Designing a minibinder against Erysipelothrix flavodoxin

The target is flavodoxin from Erysipelothrix: MKAVIVYWTGSGNTQIMADSIQEAIEDMDLECEYYQVSETSAEDVKDADIFFLGSPAMNDENVEEYEFRPFQDDLNPHLSGKKVVMFGSYDWGEAEWMENWKQEMNDVGAQIMDTFVVQWEPNDDQLKEIYDKTQEIMK

The starting binder is: QLTPEEEFFEKIVLRLESFQFYVEYELRFFLRKVAEAIERFRSGESEEEFREEVREAEEEFKKRLLKLLGRFLKFLL

Predicted structure:
Amino acid sequence: MKAVIVYWTGSGNTQIMADSIQEAIEDMDLECEYYQVSETSAEDVKDADIFFLGSPAMNDENVEEYEFRPFQDDLNPHLSGKKVVMFGSYDWGEAEWMENWKQEMNDVGAQIMDTFVVQWEPNDDQLKEIYDKTQEIMK
Amino acid sequence: QLTPEEEFFEKIVLRLESFQFYVEYELRFFLRKVAEAIERFRSGESEEEFREEVREAEEEFKKRLLKLLGRFLKFLL
Repeated sequence: MKAVIVYWTGSGNTQIMADSIQEAIEDMDLECEYYQVSETSAEDVKDADIFFLGSPAMNDENVEEYEFRPFQDDLNPHLSGKKVVMFGSYDWGEAEWMENWKQEMNDVGAQIMDTFVVQWEPNDDQLKEIYDKTQEIMK
Repeated sequence: QLTPEEEFFEKIVLRLESFQFYVEYELRFFLRKVAEAIERFRSGESEEEFREEVREAEEEFKKRLLKLLGRFLKFLL
């Protein structure tokens, strides 16, 4: 099973979450590709079996619009039947962007394995939960 | 260790820092749109098309800032 992590981060909170996911997979001696979204493209990662996709909530209850949104749109045609996990942080509100993102993934036919959502900076308990859930998903 | 007043002030600071981050993000997004329009103009696009693109970017920037301000005011404690 080929796993890839692709994320965008502003203040670093989503990167901290991505690092916990990567550590969890690597601690299982499994191969994992890890990219900030600017470092890759949908074409480069489309053949993965499971996608860990990360973006914080942005202003319009959307993923990050300049880099991540075009990547997501280009990836969407390749996601039917693929496993996805969406993750990120939000500051204000009730994590509405994740509900919108779930709907988008359902519409493209992806299999949502879980979502990892934190408000503000992740704490140690939240990072351990992300780590443990990631390992369960990768079993 | 923190009093209730100190916790309240820390939450206000976080909200203000978050607001500042989103304002700066929207400004960078607008400026990137303008930079892309400049490159298209240098590559042969007409002055009128360039001005239209910049006007469109400005209108979108204003729209996003109004939404951001509305959200900030809604979620201020």

All structures and binding changes here are computed predictions, not laboratory measurements.

What happens with S18→I, R64→H and F75→L in the binder? S18 hydrogen-bonds to the target's D91 and W92 and touches W120, R64 bonds to N59 and E65, and F75 rests on W92 and G93.

Prediction: This candidate binds more weakly, so the start remains the running best. No reliable pose emerges to show why.

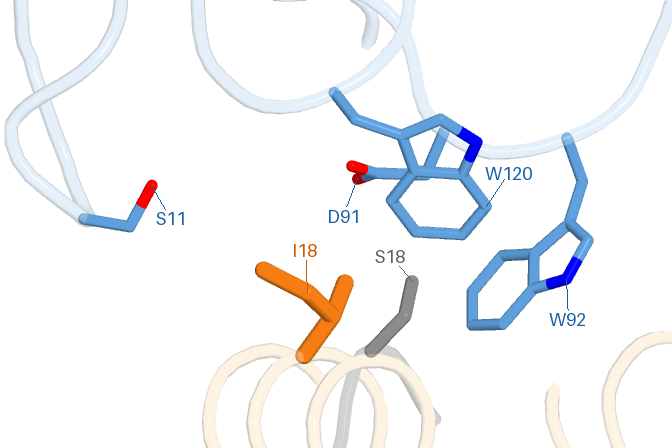
S18→I near target S11, D91, W92 and W120, with the old side chain gray, the new one orange and target residues blue. Dashes in these pictures mark polar contacts in a single prediction; the text goes by what most predictions agree on, which may be fewer bonds.

What about S18→I and F75→L alone, changing the same contacts around the target's W92 but keeping R64?

Prediction: Binding is about unchanged. I18 packs against D91 and W92, L75 keeps W92, and binder Y22 gains a hydrogen bond to D91, perhaps replacing the serine's. R64→H therefore seems to hurt when added to this pair.

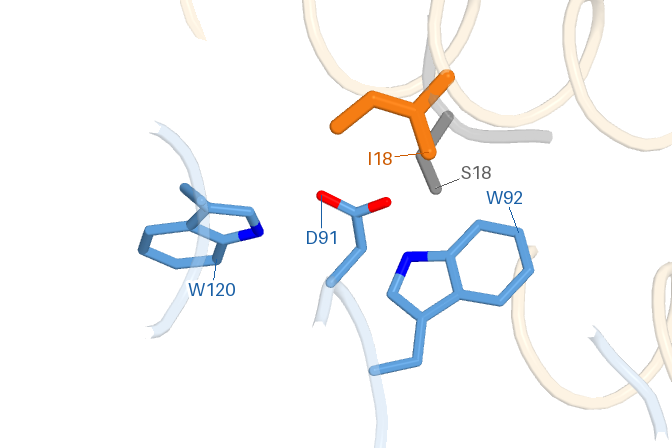
S18→I beside target D91, W92 and W120.

Suppose S18→I comes with L68→S, replacing a leucine that lies against the target's N59 and W92?

Prediction: Again there is little difference. S68 hydrogen-bonds to N59, which may offset the lost packing on W92.

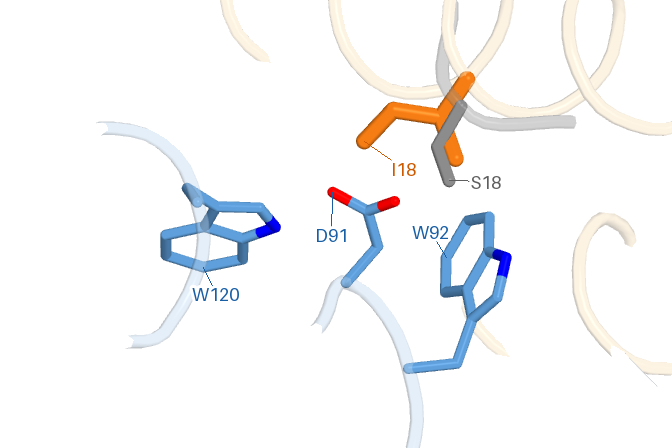
S18→I with target D91, W92 and W120.

How do L14→V, Y25→L and F29→L fare? L14 touches the target's W120, and F29 touches E65 and Y66. Y25 packs on W8, M58 and E64 and hydrogen-bonds to E64 and the E65 backbone.

Prediction: The candidate binds much like the running best. V14 and L29 keep their partners, while L25 retains only M58. New contacts elsewhere, including binder R15 on W92, may compensate.

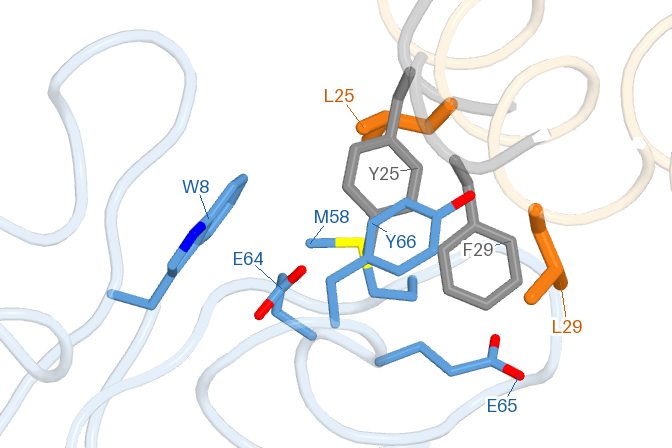
Y25→L and F29→L against target W8, M58, E64, E65 and Y66.

What follows from R15→L, K67→Y and F72→L? R15 only grazes the target's W92 and W120, K67 forms a salt bridge with D60, and F72 leans on W92.

Prediction: Binding holds level. L15 packs on both tryptophans, Y67 trades the salt bridge for contact with N59, and L72 hardly reaches W92. Gains and losses plausibly cancel.

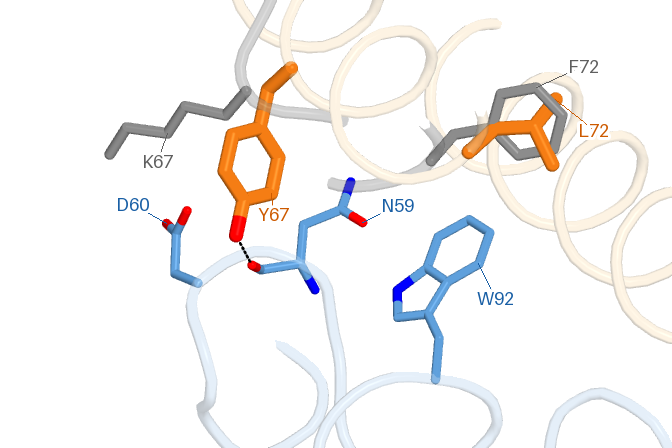
K67→Y and F72→L near target N59, D60 and W92.

Do R15→Y and R64→H help? R15 skims the target's W92 and W120, while R64 pairs with E65 and makes a backbone hydrogen bond to N59.

Prediction: No clear change results. Y15 packs on both tryptophans, and H64 keeps the N59 bond and adds one to D60, though binder E60 now sits near the like-charged target E65. Histidine at 64 is thus tolerated in this company.

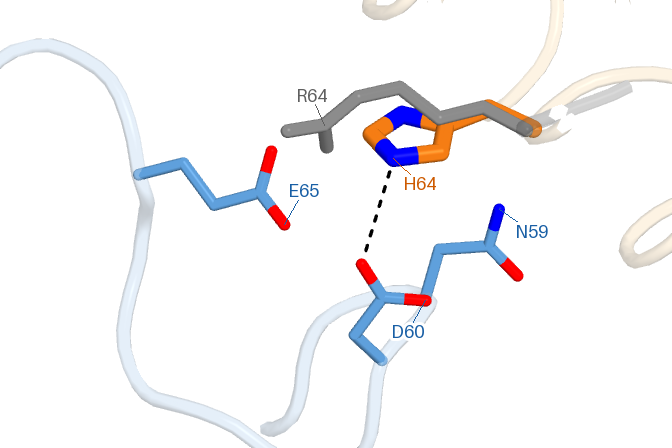
R64→H beside target N59, D60 and E65.

What of R15→V, L68→F and F75→Y? All three old residues border the target's W92, R15 only faintly; L68 also meets N59, and F75 meets G93.

Prediction: Affinity stays about the same. V15 touches W120, F68 keeps only N59 and Y75 only W92, suggesting that this rim accepts varied shapes.

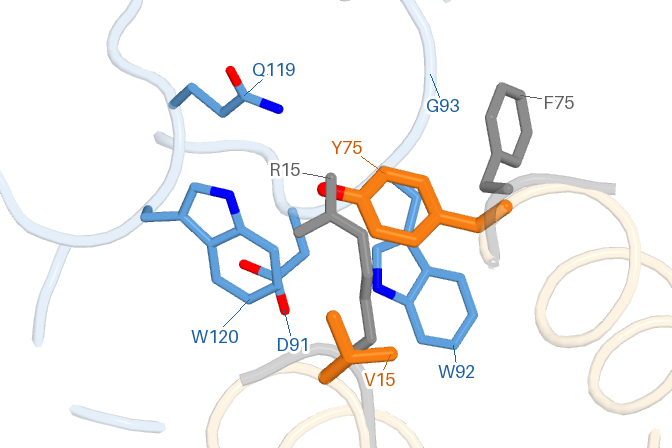
F75→Y and R15→V around target D91, W92, G93, Q119 and W120.

What do R71→K and F75→L do? R71 forms a salt bridge with the target's E61, and both residues pack on W92.

Prediction: The candidate ties with the running best. K71 preserves both contacts and adds a bond to the N59 backbone, while L75 stays on W92. Keeping the positive charge probably makes this an even exchange.

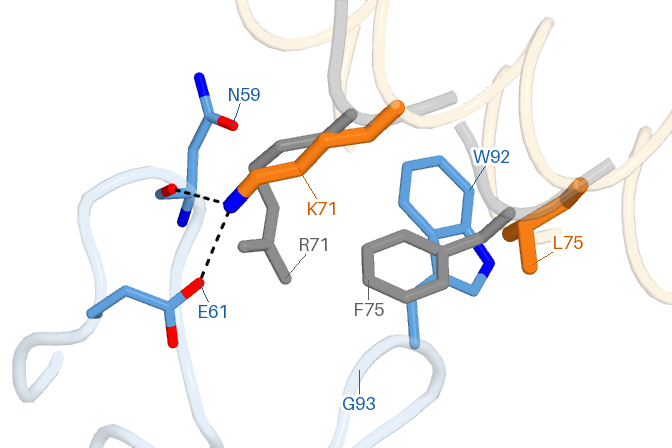
R71→K and F75→L near target N59, E61, W92 and G93.

How about S18→A with F75→L, removing the hydroxyl that bonds to the target's D91 and W92 and the ring that covers W92 and G93?

Prediction: Binding hardly shifts. A18 packs on D91 and W92, L75 keeps W92, and binder Y22 again picks up D91. The serine's bonds appear replaceable here.

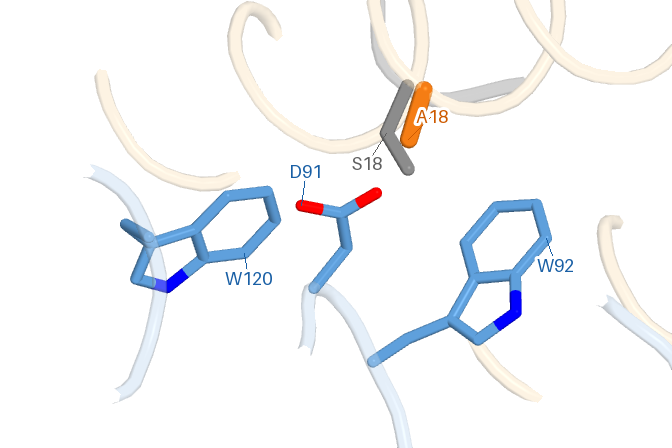
S18→A beside target D91, W92 and W120.

Where do F29→Y, K67→V and L68→F lead? F29 lies on the target's E65 and Y66, K67 pairs with D60, and L68 contacts N59 and W92.

Prediction: Weaker binding follows, without a trustworthy pose. F68 was tolerated earlier, so suspicion falls on Y29, V67 or the combination.

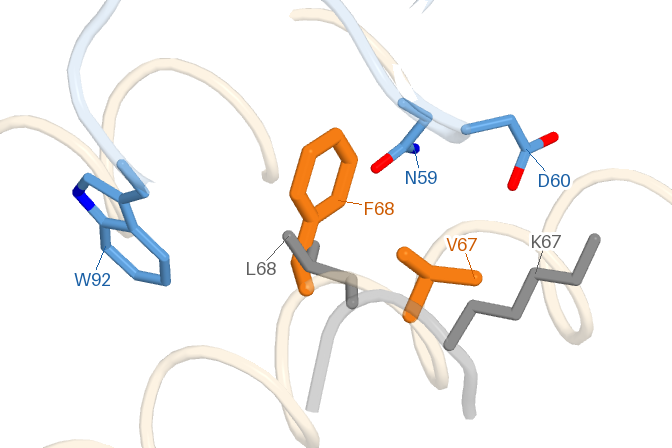
L68→F and K67→V near target N59, D60 and W92.

What if Y25→L joins E26→S and R71→M? Y25 spans the target's W8, M58, E64 and E65, E26 just brushes N59, and R71 holds E61 and W92.

Prediction: This one binds far more weakly, and its placement is uncertain. L25 was tolerated before, but losing the tyrosine's bonds and the arginine's charge together may be too much.

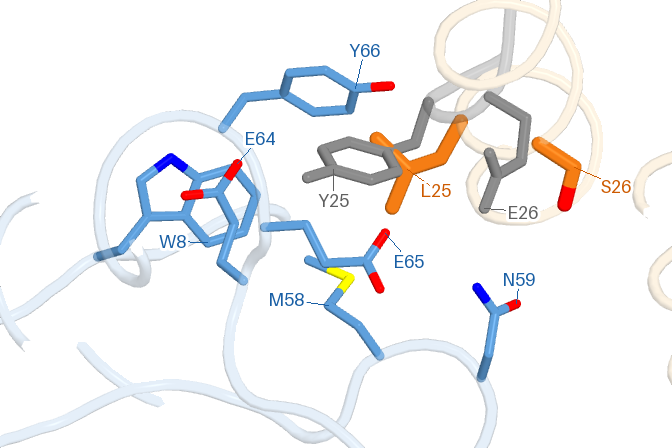
Y25→L and E26→S among target W8, M58, N59, E64, E65 and Y66.

What comes of E26→N and F50→L? E26 scarcely reaches the target's N59, and F50 has no lasting target contact.

Prediction: The candidate binds more tightly and becomes the running best, carrying both substitutions forward. N26 hydrogen-bonds to N59, while L50 stays off the interface. A neutral amide probably suits this acidic loop better than glutamate, though neither substitution is tested alone.

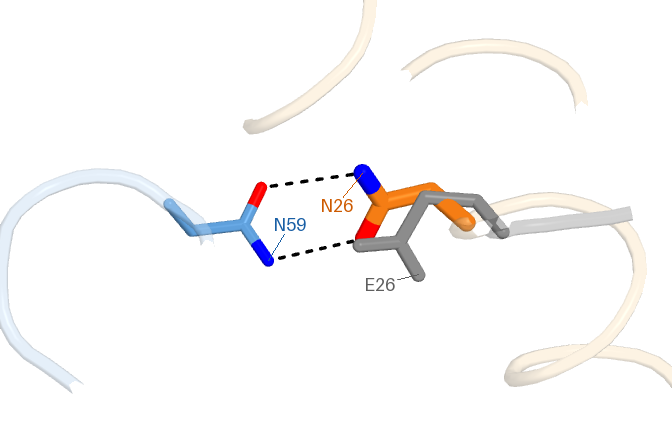
E26→N beside target N59.

How does this design take F29→Y and R71→L? F29 now touches the target's E65, and R71 pairs with D60 and packs on W92.

Prediction: Binding weakens, and both are dropped. Y29 and L71 keep the packing, but the salt bridge disappears, as does binder Y25's hydrogen bond to E64. These polar losses may explain the decline.

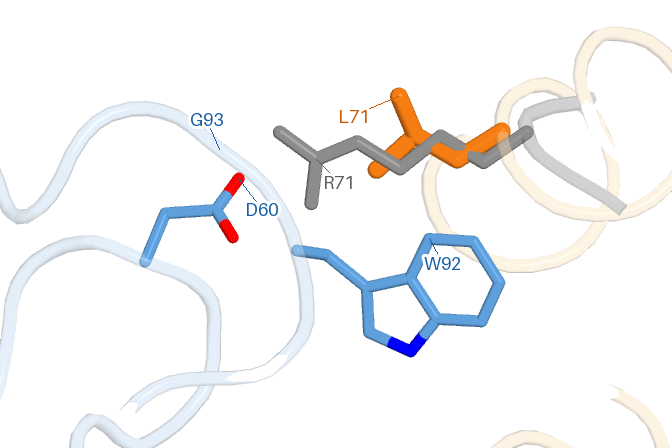
R71→L near target D60, W92 and G93.

And L14→K, S18→A and R64→L? L14 rests on the target's W120, S18 bonds to D91 and W92, and R64 touches N59 and pairs with E65.

Prediction: The design binds much more weakly. K14 leaves W120 for a salt bridge with E121, A18 makes almost no contact, and L64 keeps only N59. Since A18 was tolerated earlier, the cost may come from loosening several holds at once.

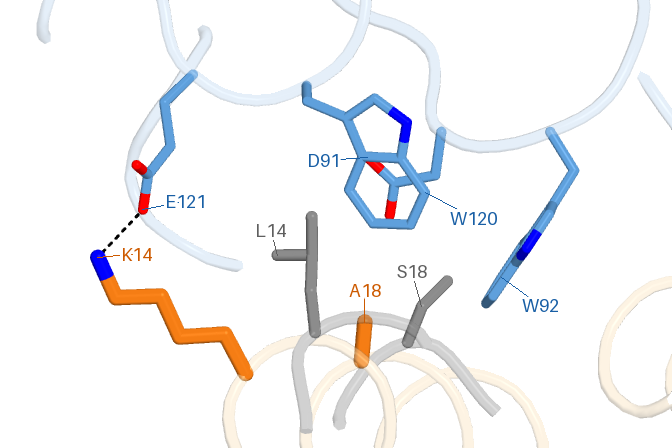
S18→A and L14→K around target D91, W92, W120 and E121.

Consider L14→M, Y22→I and N26→M. L14 touches the target's W120, Y22 bonds to the A57 backbone and packs on M58 and D91, and N26 bonds to N59. What changes?

Prediction: Binding is essentially level, and the running best stands. All three new residues largely lose contact. Added packing elsewhere, on the target's Y66, W92 and G93, does not clearly explain this tolerance.

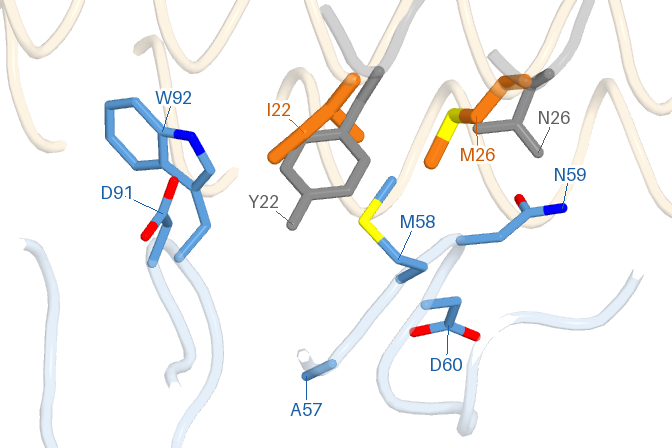
Y22→I and N26→M near target A57, M58, N59, D60, D91 and W92.

What about Y22→R, F29→V and R64→Y? Y22 contacts the target's A57, M58 and D91, F29 rests on E65, and R64 engages N59 and E65.

Prediction: Tighter binding makes this the running best, with all three kept. R22 retains the A57 backbone bond and forms a salt bridge with D91. Y64 packs on N59 and D60 and hydrogen-bonds to D60, which binder R71 releases. V29 hardly touches E65, but binder K33 now pairs with it. Better pairing with the target's acidic side chains is a plausible shared cause.

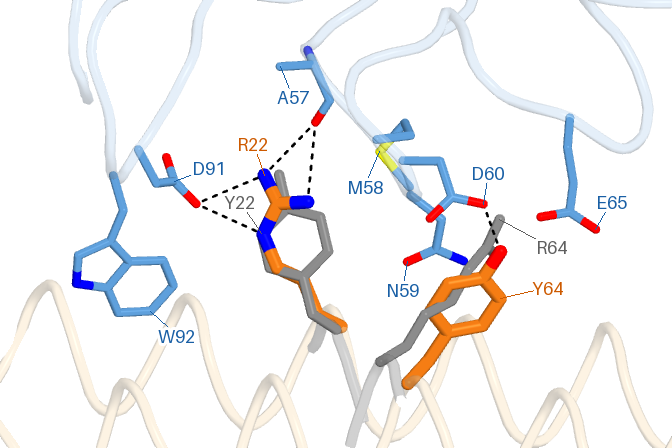
Y22→R and R64→Y among target A57, M58, N59, D60, E65, D91 and W92.

How do F21→S, Y25→K and Y64→L compare? F21 covers the target's W8, G10 and M58, Y25 spans W8, M58, E64 and E65, and Y64 holds N59 and D60.

Prediction: Affinity falls sharply, with no dependable pose, and the running best is retained. Removing three rings together probably strips away too much packing.

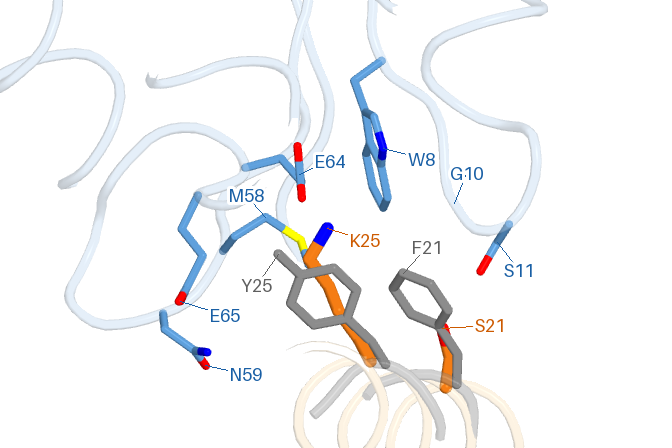
Y25→K and F21→S, overlaid on the earlier design's pose, near target W8, G10, S11, M58, N59, E64 and E65.

What do L14→R, K33→R and E36→D bring? L14 lies on the target's W120, K33 pairs with E65, and E36 packs against and hydrogen-bonds to Y66.

Prediction: This candidate binds more tightly, and all three are kept. R14 stays on W120, R33 keeps the salt bridge, and D36 keeps the hydrogen bond. Arginine's flat, charged tip may suit both tryptophan and glutamate, but the contacts change too little to settle the reason.

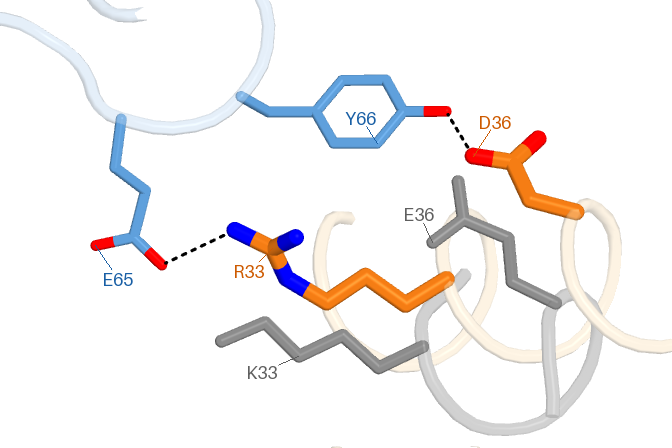
K33→R and E36→D beside target E65 and Y66.

That candidate is the best overall, predicted to bind far more tightly than the start: QLTPEEEFFEKIVRRLESFQFRVEYNLRVFLRRVADAIERFRSGESEEELREEVREAEEEFKKYLLKLLGRFLKFLL

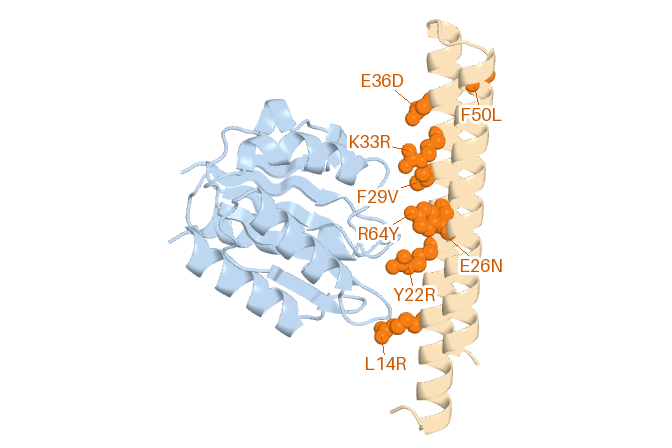
The final complex, with the target pale blue, the binder pale orange and side chains that differ from the start as orange spheres.

The predictions favor a binder that combines aromatic packing with polar partners for the target's acidic loops. On the first helix, F21 and Y25 cover the target's W8 and M58, and R14 lies on W120. Positive side chains at 22 and 33 meet the target's D91 and E65, while small polar ones at 18, 26 and 36 bond to D91, N59 and Y66. On the second helix, Y64 and K67 hold the target's N59 and D60, and R71 rests on W92. Binder positions 15, 68 and 75 appear permissive, and extra hydrophobic contact from 15 brings no predicted gain.

The predictions disfavor removing several interface rings or polar contacts together. Leucine at 64, tyrosine at 29 and an uncharged residue at 71 appear only in candidates expected to bind more weakly, though always alongside other substitutions, so each is a caution rather than a rule.